The starting design is a 77-residue minibinder with three helices, and it has no dependable predicted position on its target, the regulatory protein RecX from Acidobacteriota. All structures and binding effects described here are computed rather than measured.

Target sequence: MDKPSRRPSDPLQAALGMLARRPYSVAEMRRALERKFGGGAPVRAAVARLRELGYLDDKKFAALYASSLARNRAFGRHRIRRELKAKLVDYKYIEPALGQAFEEVDERELLERALAKKIKTLRRPVTPARIYSLCQSLMRQGFRSDDIMKAVRSRPELKPGAEEVDPEALDEDKE

Starting binder sequence: NEEDKKFADYAEKKQKEYVKKGVMTKKEIDKFLIPLDNFKDLVQDPDNDSEEDKELIKKLKKELEKLIKKFNKKLAQ

Predicted structure:
């Protein structure tokens, strides 16, 4: 045979290739394989085998993903928690992963760097509405509203508008 | 996406026009700028691709369209 035949690769081989590029949660891998190969016994068997061999491990996944999000995306704790929940990681792995990620990455420093970056592109004039929008952006990035307000109010260049922003209004957008 | 970025630019131009033409109160300026700034923040970063982000982008675009319609009507008066 002069040319490779066209046949589907099996789910296990596909998953190993995917895992070579990055880690996956069990649920994320299952969904990806189901999309490629359909639901059924071959995908279930591949996932079970990958768990048995240690290639899928939600405890390890949570720790690695949280660290990556904190270090490379500069996400705060609340955003990382949401990202892990979206990967269907068991709650018992989420909080330890957050703690571990922020042992090496200072969340307060991430907030200050994110705030400095937002200030550089902040439109003039600096009004309470623009400060409110800046705070909402930092909340989407995962920082606590109390920490955000403290950081924003400590900046003299923001002070007139920042003092008029209602912290309770920011908490109402939290879900 | 590119269409949402173009809409952000369009909405910003309209807001500046409304202020220049004197059809916005200070309170109305704030009510326009908050959804505008959040919309721009969301659409600038392609990593804002979660379902939550997509729903918020849609909601903010709809809100801005309503505001633009309102102030276009004021300009016609």
């Amino acid at each position: 045979m002069d040319k490779p035949s066209r046949r589907p690769s099996d789910p296990l081989q596909a998953a190993l290739g995917m895992l070579a590029r990055r880690p996956y949660s069990v649920a994320e891998m299952r969904r990806a394989l189901e999309r490629k190969f359909g639901g059924g016994a071959p995908v279930r068997a591949a996932v079970a085998r990958l768990r048995e061999l240690g290639y899928l491990d939600d405890k390890k996944f949570a720790a690695l993903y949280a660290s990556s999000l904190a270090r490379n995306r500069a996400f705060g704790r609340h955003r990382i928690r949401r990202e892990l929940k979206a990967k269907l990681v068991d709650y018992k792995y989420i909080e330890p992963a957050l703690g571990q990620a922020f042992e090496e990455v200072d969340e307060r420093e991430l907030l200050e760097r994110a705030l400095a970056k937002k200030i550089k592109t902040l439109r003039r004039p600096v009004t309470p509405a623009r400060i409110y929008s800046l705070c909402q952006s930092l909340m989407r990035q995962g920082f606590r509203s109390d920490d955000i307000m403290k950081a924003v109010r400590s900046r003299p260049e923001l002070k007139p508008g920042a003092e008029e922003v209602d912290p309770e209004a920011l908490d109402e957008d939290k879900e | 996406n590119e269409e949402d970025k173009k809409f952000a630019d369009y909405a910003e131009k309209k807001q500046k026009e409304y202020v220049k033409k004197g059809v916005m109160t200070k309170k109305e300026i704030d009510k326009f700028l908050i959804p505008l700034d959040n919309f721009k923040d969301l659409v600038q970063d392609p990593d804002n691709d979660s379902e939550e982000d997509k729903e918020l982008i849609k909601k903010l675009k709809k809100e801005l369209e309503k505001l633009i319609k309102k102030f276009n009507k004021k300009l016609a008066q």

Each variant is made from, and compared with, the best design so far, called the reference. Edits are always in the binder. Every target residue named below is numbered 73 or higher, and every binder residue lower.

## Variant 1: K16→E

The K16→E mutant is classified as strongly affinity-enhancing in the prediction. The binder now takes a defined position, with E16 of helix 1 forming a salt bridge to target R123. The original lysine would presumably repel this arginine, so reversing the charge turns a penalty into an attraction. This variant becomes the reference.

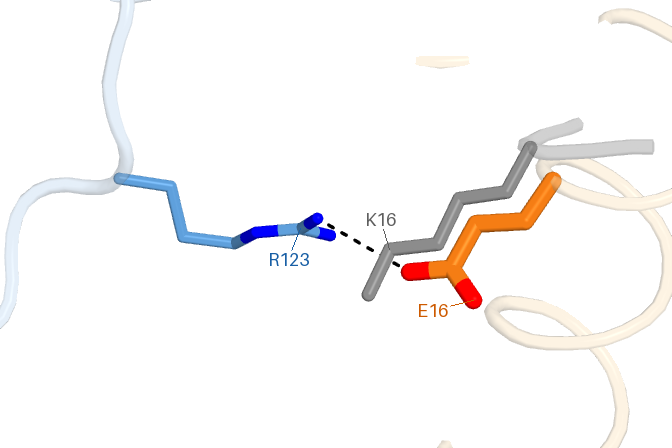
K16→E beside target R123, with the old side chain gray, the new one orange and target residues blue. Each close-up shows one of several predicted models, with close polar atoms joined by dashes; only those that persist from model to model count as bonds in the text.

## Variant 2: E12→D + N48→S

In the E12→D + N48→S variant, predicted recognition of the target is about the same. The shorter aspartate in helix 1 keeps the salt bridge to target R123 but no longer lies against it, and loop position 48 gives up a marginal contact with target R73. Binder D47 gains a salt bridge to R73 while D37 loses one to target R130, so gains and losses may cancel. Neither edit is kept.

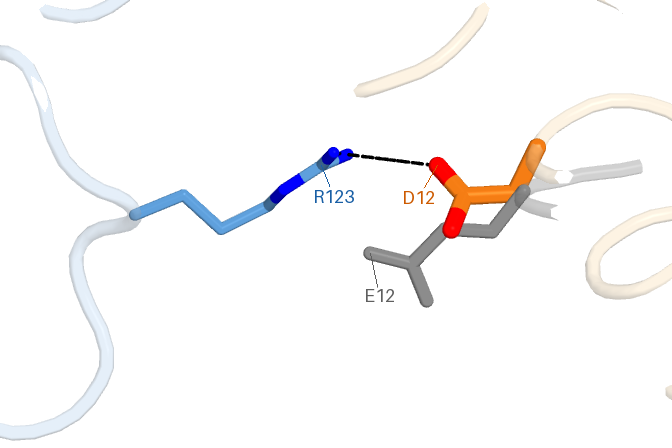
E12→D beside target R123.

## Variant 3: I34→V + K40→R + D41→L + L56→F

These edits are predicted to leave the binder holding the target less tightly. In helix 2, D41 forms salt bridges with target K118 and R140 and a hydrogen bond with S137, whereas leucine merely rests against K118. That loss is a plausible cause, though it is not isolated. Binder V34 retains the packing of isoleucine, R40 keeps a positive charge near target R123, and F56 leans on R140. The reference stands.

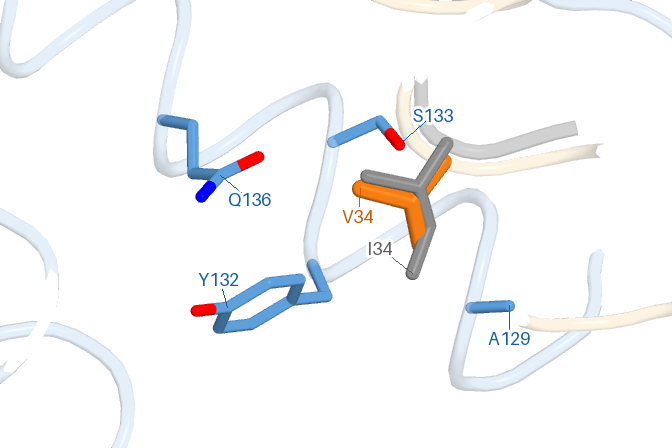
I34→V among target A129, Y132, S133 and Q136.

## Variant 4: Q15→E + L33→I

Calculations indicate that Q15→E + L33→I favors complex formation. In helix 1, Q15 has no lasting partner, but E15 forms a salt bridge with target R123. In helix 2, isoleucine lies against target R130 as leucine does. Binder D47 also gains a salt bridge to target R73 and a backbone hydrogen bond to R79. The added charge pairing probably helps, although the edits cannot be judged separately. Both enter the reference.

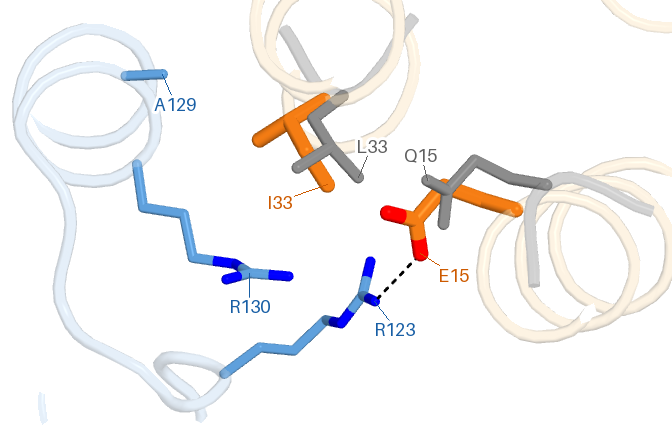
L33→I and Q15→E with target R123, A129 and R130.

## Variant 5: E12→A + I34→L + L56→F

The predicted consequence of these edits is greatly weakened binding. Alanine removes both the packing and the salt bridge between position 12 and target R123. Binder I34 sits on target A129 and Y132, but the differently branched leucine meets S133 instead. Although F56 reaches target R140, the binder shifts, and its N38 and D41 lose their polar links to that arginine. No single edit can be blamed, and all are discarded.

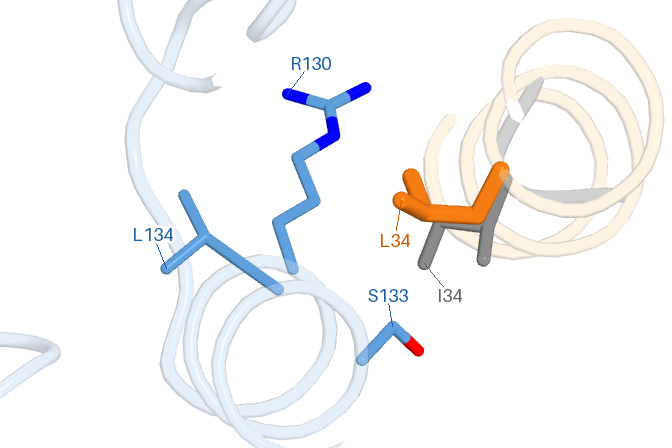
I34→L near target R130, S133 and L134, with the old binder superimposed on the new pose.

## Variant 6: D37→L + N38→D + N48→V

This combination seems to hurt predicted binding badly. The binder can no longer be placed reliably, so only the old contacts offer clues. In the reference, D37 lies against target S133, N38 hydrogen-bonds to Q136 and R140, and N48 just grazes R79. Leucine removes a charge from helix 2, and aspartate, unlike asparagine, cannot donate a side-chain hydrogen bond; either could matter. The reference is unchanged.

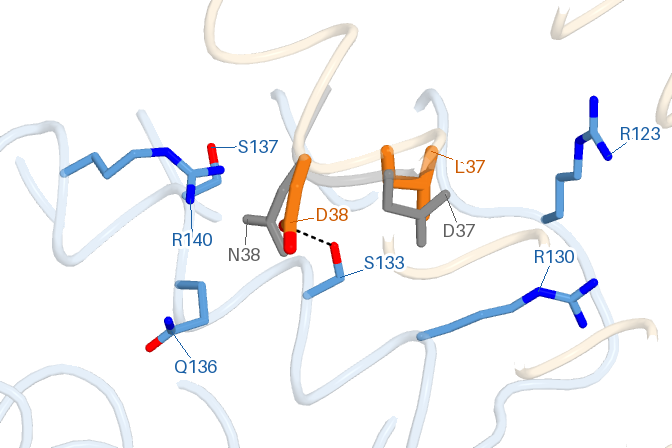
N38→D and D37→L with target R130, S133, Q136 and R140 among the surrounding residues.

## Variant 7: K6→E + D30→A + L36→S + N72→D

This mutant is computed to be affinity-enhancing. Positions 6 and 72 make no persistent target contact before or after, A30 touches target A129 more lightly than aspartate does, and S36 drops a faint contact with R123. These local changes do not explain the gain. A new salt bridge between binder E15 and target R130 suggests an indirect effect. All four edits are carried forward.

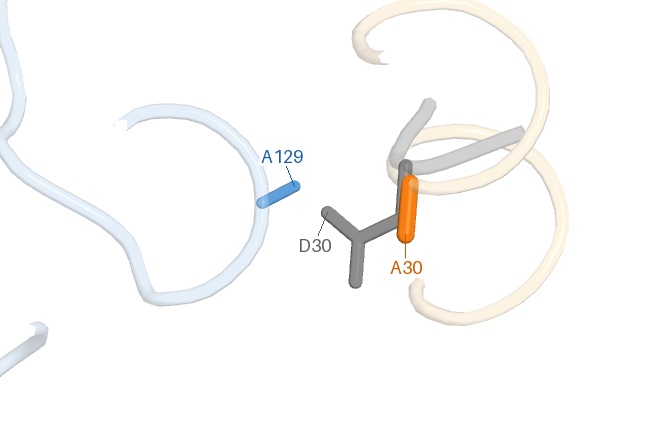
D30→A beside target A129.

## Variant 8: D37→E + N38→S

In the D37→E + N38→S variant, modelled recognition of the target is much poorer. The longer E37 keeps the salt bridge to target R130 and adds one to R123, though it stops packing against R130. The smaller S38 still hydrogen-bonds to target Q136, but loses its packing there and its hydrogen bond to R140. An extra salt bridge apparently cannot make up for a looser fit along helix 2. Both edits are dropped.

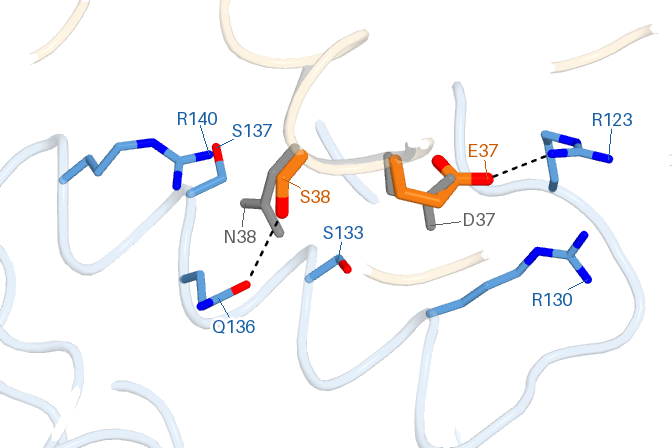
N38→S and D37→E with target R123, R130, S133, Q136, S137 and R140.

## Variant 9: L56→I

L56→I is expected to leave the binder attached less tightly. Leucine in helix 3 only brushes target R140, and isoleucine makes no lasting contact. So small a difference hardly explains the result. Isoleucine branches closer to the backbone and generally suits helices less well, which may contribute. L56 stays.

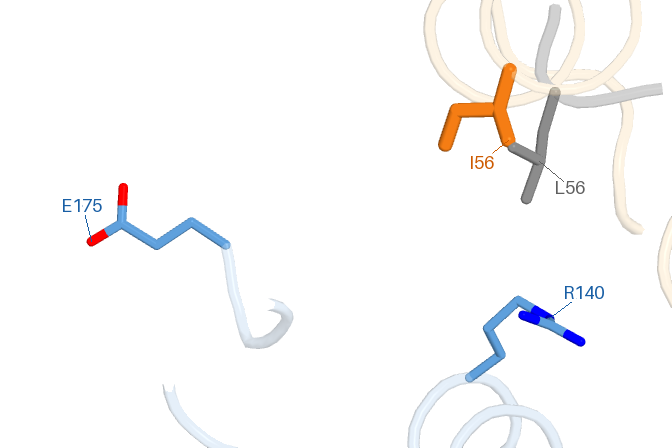
L56→I with target R140 and E175.

## Variant 10: E12→K

Calculations indicate that E12→K strongly disfavors complex formation. In the reference, E12 lies against target R123; with lysine there, no trustworthy arrangement of the complex emerges. Since aspartate is tolerated at this position in variant 2, the likely problem is a positive charge facing the arginine. The reference keeps E12.

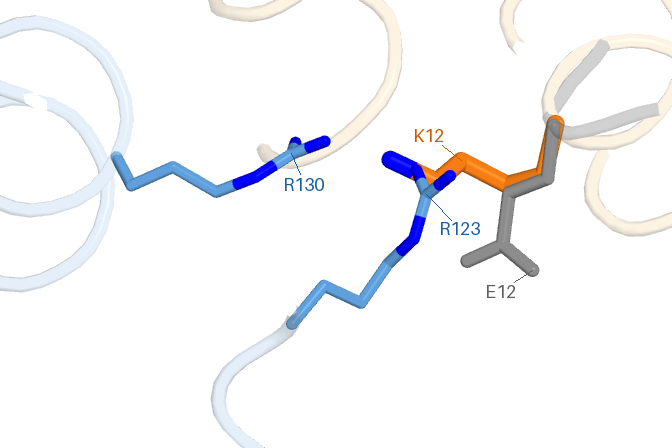
E12→K near target R123 and R130, with the variant superimposed on the reference pose.

## Variant 11: E16→K + A30→D + I33→A + D47→N

The computed consequence of these edits is much weaker binding. K16 gives up the salt bridge to target R123, and A33 only skims a surface where isoleucine fits against target A129 and R130. In the loop, N47 trades the salt bridge to target R73 for hydrogen bonds and packing, while D30 regains closer contact with A129. Variant 1 makes the return of K16 a strong suspect, but the other losses may add to it. None of the edits is retained.

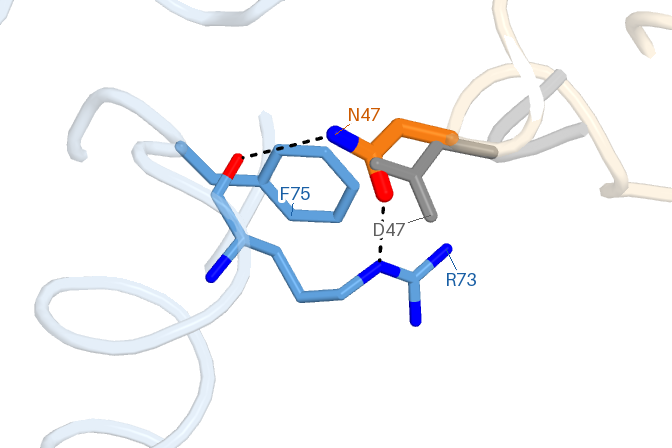
D47→N beside target R73 and F75.

## Variant 12: A30→L + N38→E + D41→V

These changes seem to do serious harm to predicted binding. The binder has no well-defined position afterward. Its N38 and D41 normally form a polar network with target K118, Q136, S137 and R140. Valine cannot supply the salt bridges of aspartate, and glutamate lacks the amide of asparagine, so disruption of that network is a reasonable inference. The bulkier L30 may also play a part. The reference stands.

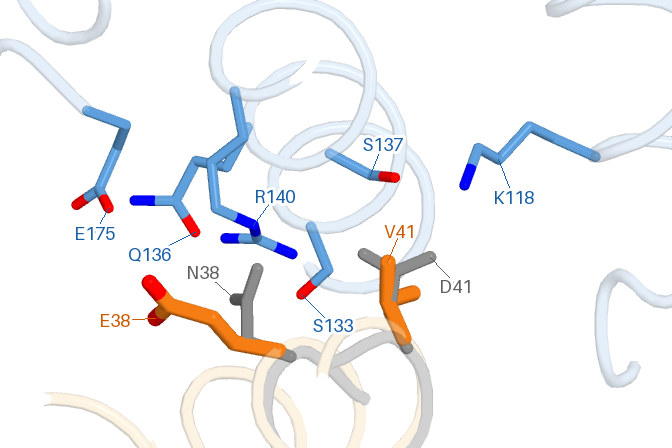
N38→E and D41→V near target K118, Q136, S137 and R140, with the variant superimposed on the reference pose.

## Variant 13: A30→L + I33→Y + D47→E

The prediction classifies this mutant as strongly affinity-reducing. Again, the complex has no reliable geometry. Binder A30 and I33 both face target A129, where larger side chains may crowd the interface. Glutamate preserves the charge of D47, but its extra length could upset the loop's fit against target R73, F75 and R79. These possibilities cannot be separated, and the edits are set aside.

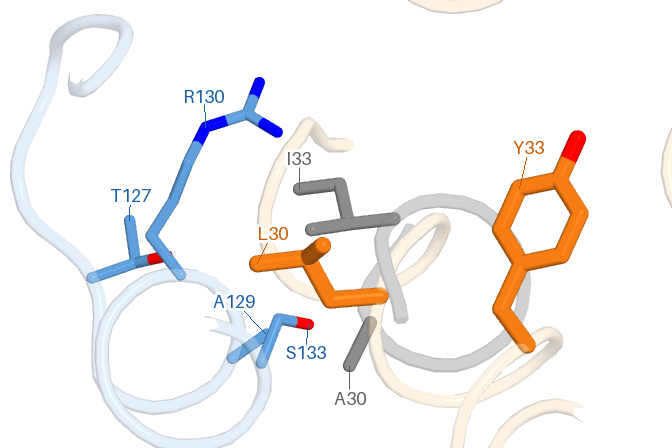
I33→Y and A30→L near target T127, A129, R130 and S133, with the variant superimposed on the reference pose.

## Variant 14: E15→K + N38→K

In the E15→K + N38→K variant, predicted recognition is far poorer. The reference pairs E15 with target R123 and R130, and N38 with Q136 and R140, whereas the variant finds no convincing placement. Each lysine would bring a positive charge up to an arginine, so repulsion probably compounds the loss of those contacts. Neither edit is kept.

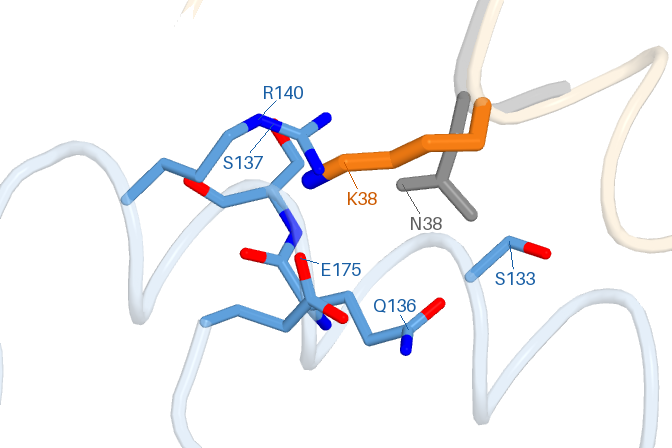
N38→K near target S133, Q136, S137 and R140, with the variant superimposed on the reference pose.

## Variant 15: Y18→F

Y18→F is predicted to leave the binder holding the target about as tightly. Neither ring makes a steady target contact from this helix 1 position, which may be why the hydroxyl is dispensable. The modelled pose differs, however, so a similar outcome need not mean an identical interface. The reference is unchanged.

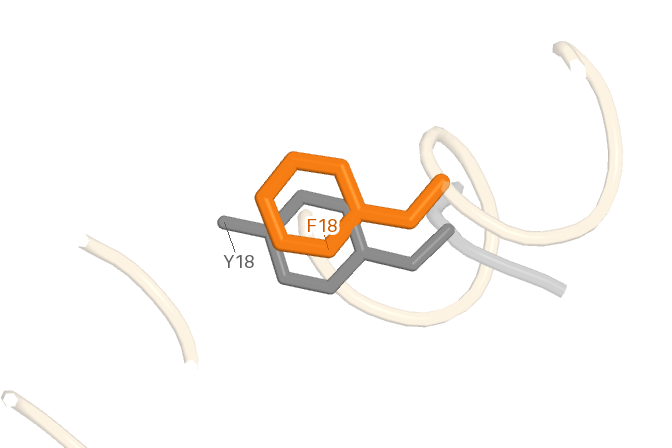
Y18→F, with the old binder superimposed on the new pose and no target residue near enough to draw.

## Variant 16: E12→Q + E16→S + L56→Y

Calculations indicate that these edits greatly disfavor complex formation. Q12 still lies against target R123 but carries no charge, and S16 loses the salt bridge to it. Y56 rests on target R140, while binder D47 loses its salt bridge to R73. Removing negative charge around R123 is a likely cause, although the tyrosine is not tested alone. The edits are discarded.

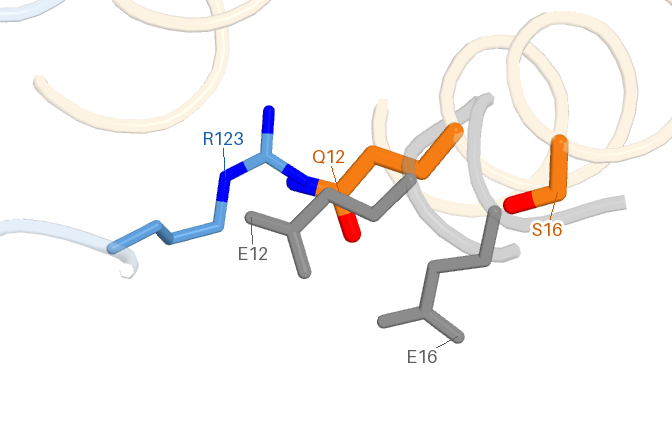
E12→Q and E16→S beside target R123.

## Variant 17: Y18→L + P35→A + I57→T

The predicted consequence of Y18→L + P35→A + I57→T is strengthened binding. None of these positions holds a target contact before or after, and the only new encounter puts binder D49 near the like-charged target E83, so contacts do not explain the gain. Proline interrupts helical hydrogen bonding, and replacing it may steady helix 2, but that effect is not isolated. All three edits are kept.

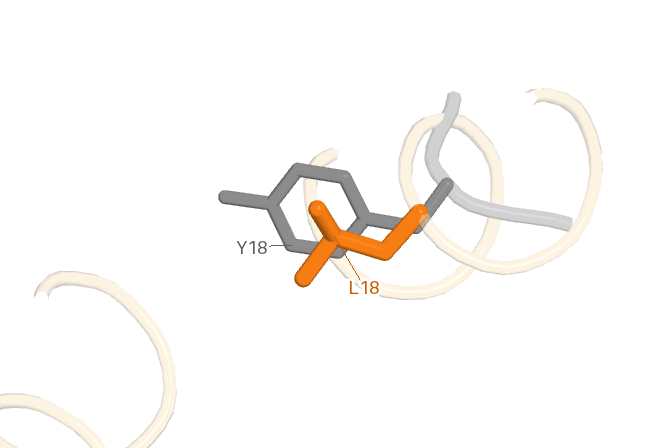
Y18→L, with no target residue near enough to draw.

## The resulting design

Variant 17 is the best design overall, with a confidently modelled interface and far better predicted binding than the start. It carries K6→E + Q15→E + K16→E + Y18→L + D30→A + L33→I + P35→A + L36→S + I57→T + N72→D.

Final binder sequence: NEEDKEFADYAEKKEEELVKKGVMTKKEIAKFIIASDNFKDLVQDPDNDSEEDKELTKKLKKELEKLIKKFDKKLAQ

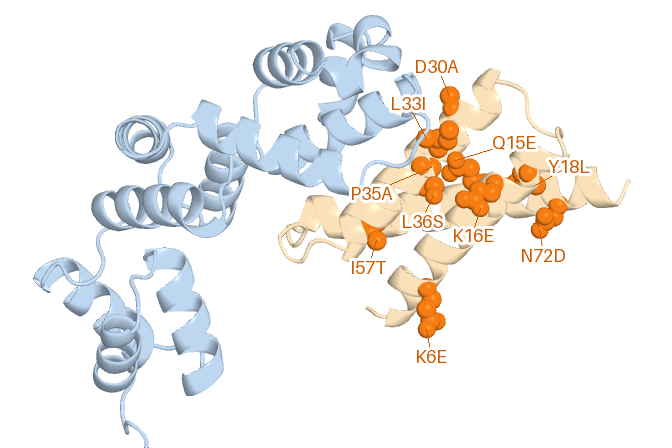
The final complex, with the target pale blue, the binder pale orange and side chains that differ from the start as orange spheres.

The predictions favor a binder that meets this arginine-rich surface with well-placed acidic side chains. On helix 1, that means acids at positions 12, 15 and 16 around target R123, with E15 also reaching R130. Single edits at 12 and 16 give the clearest evidence, both strongly preferring glutamate to lysine.

On helix 2, the favored design places isoleucines at 33 and 34 against the patch formed by target A129, R130 and Y132. Polar residues follow: D37 pairs with target R130, N38 hydrogen-bonds to Q136 and R140, and D41 engages K118, S137 and R140. Binder L42 adds packing against R140. Support for these preferences comes from contacts and combined edits, so it is less direct.

In the loop and helix 3, the acids D47, D49, E52 and D53 meet the basic patch of target R73, R79 and R82, and leucine is preferred to isoleucine at binder position 56.

The predictions argue against lysine facing the target's arginines and against removing the acids around R123. More tentatively, they disfavor hydrophobic replacements for D37 or D41, substitutions at N38, and much larger or smaller side chains at binder position 33. Matching the target's charge appears to work best when side-chain length and hydrogen bonding also fit.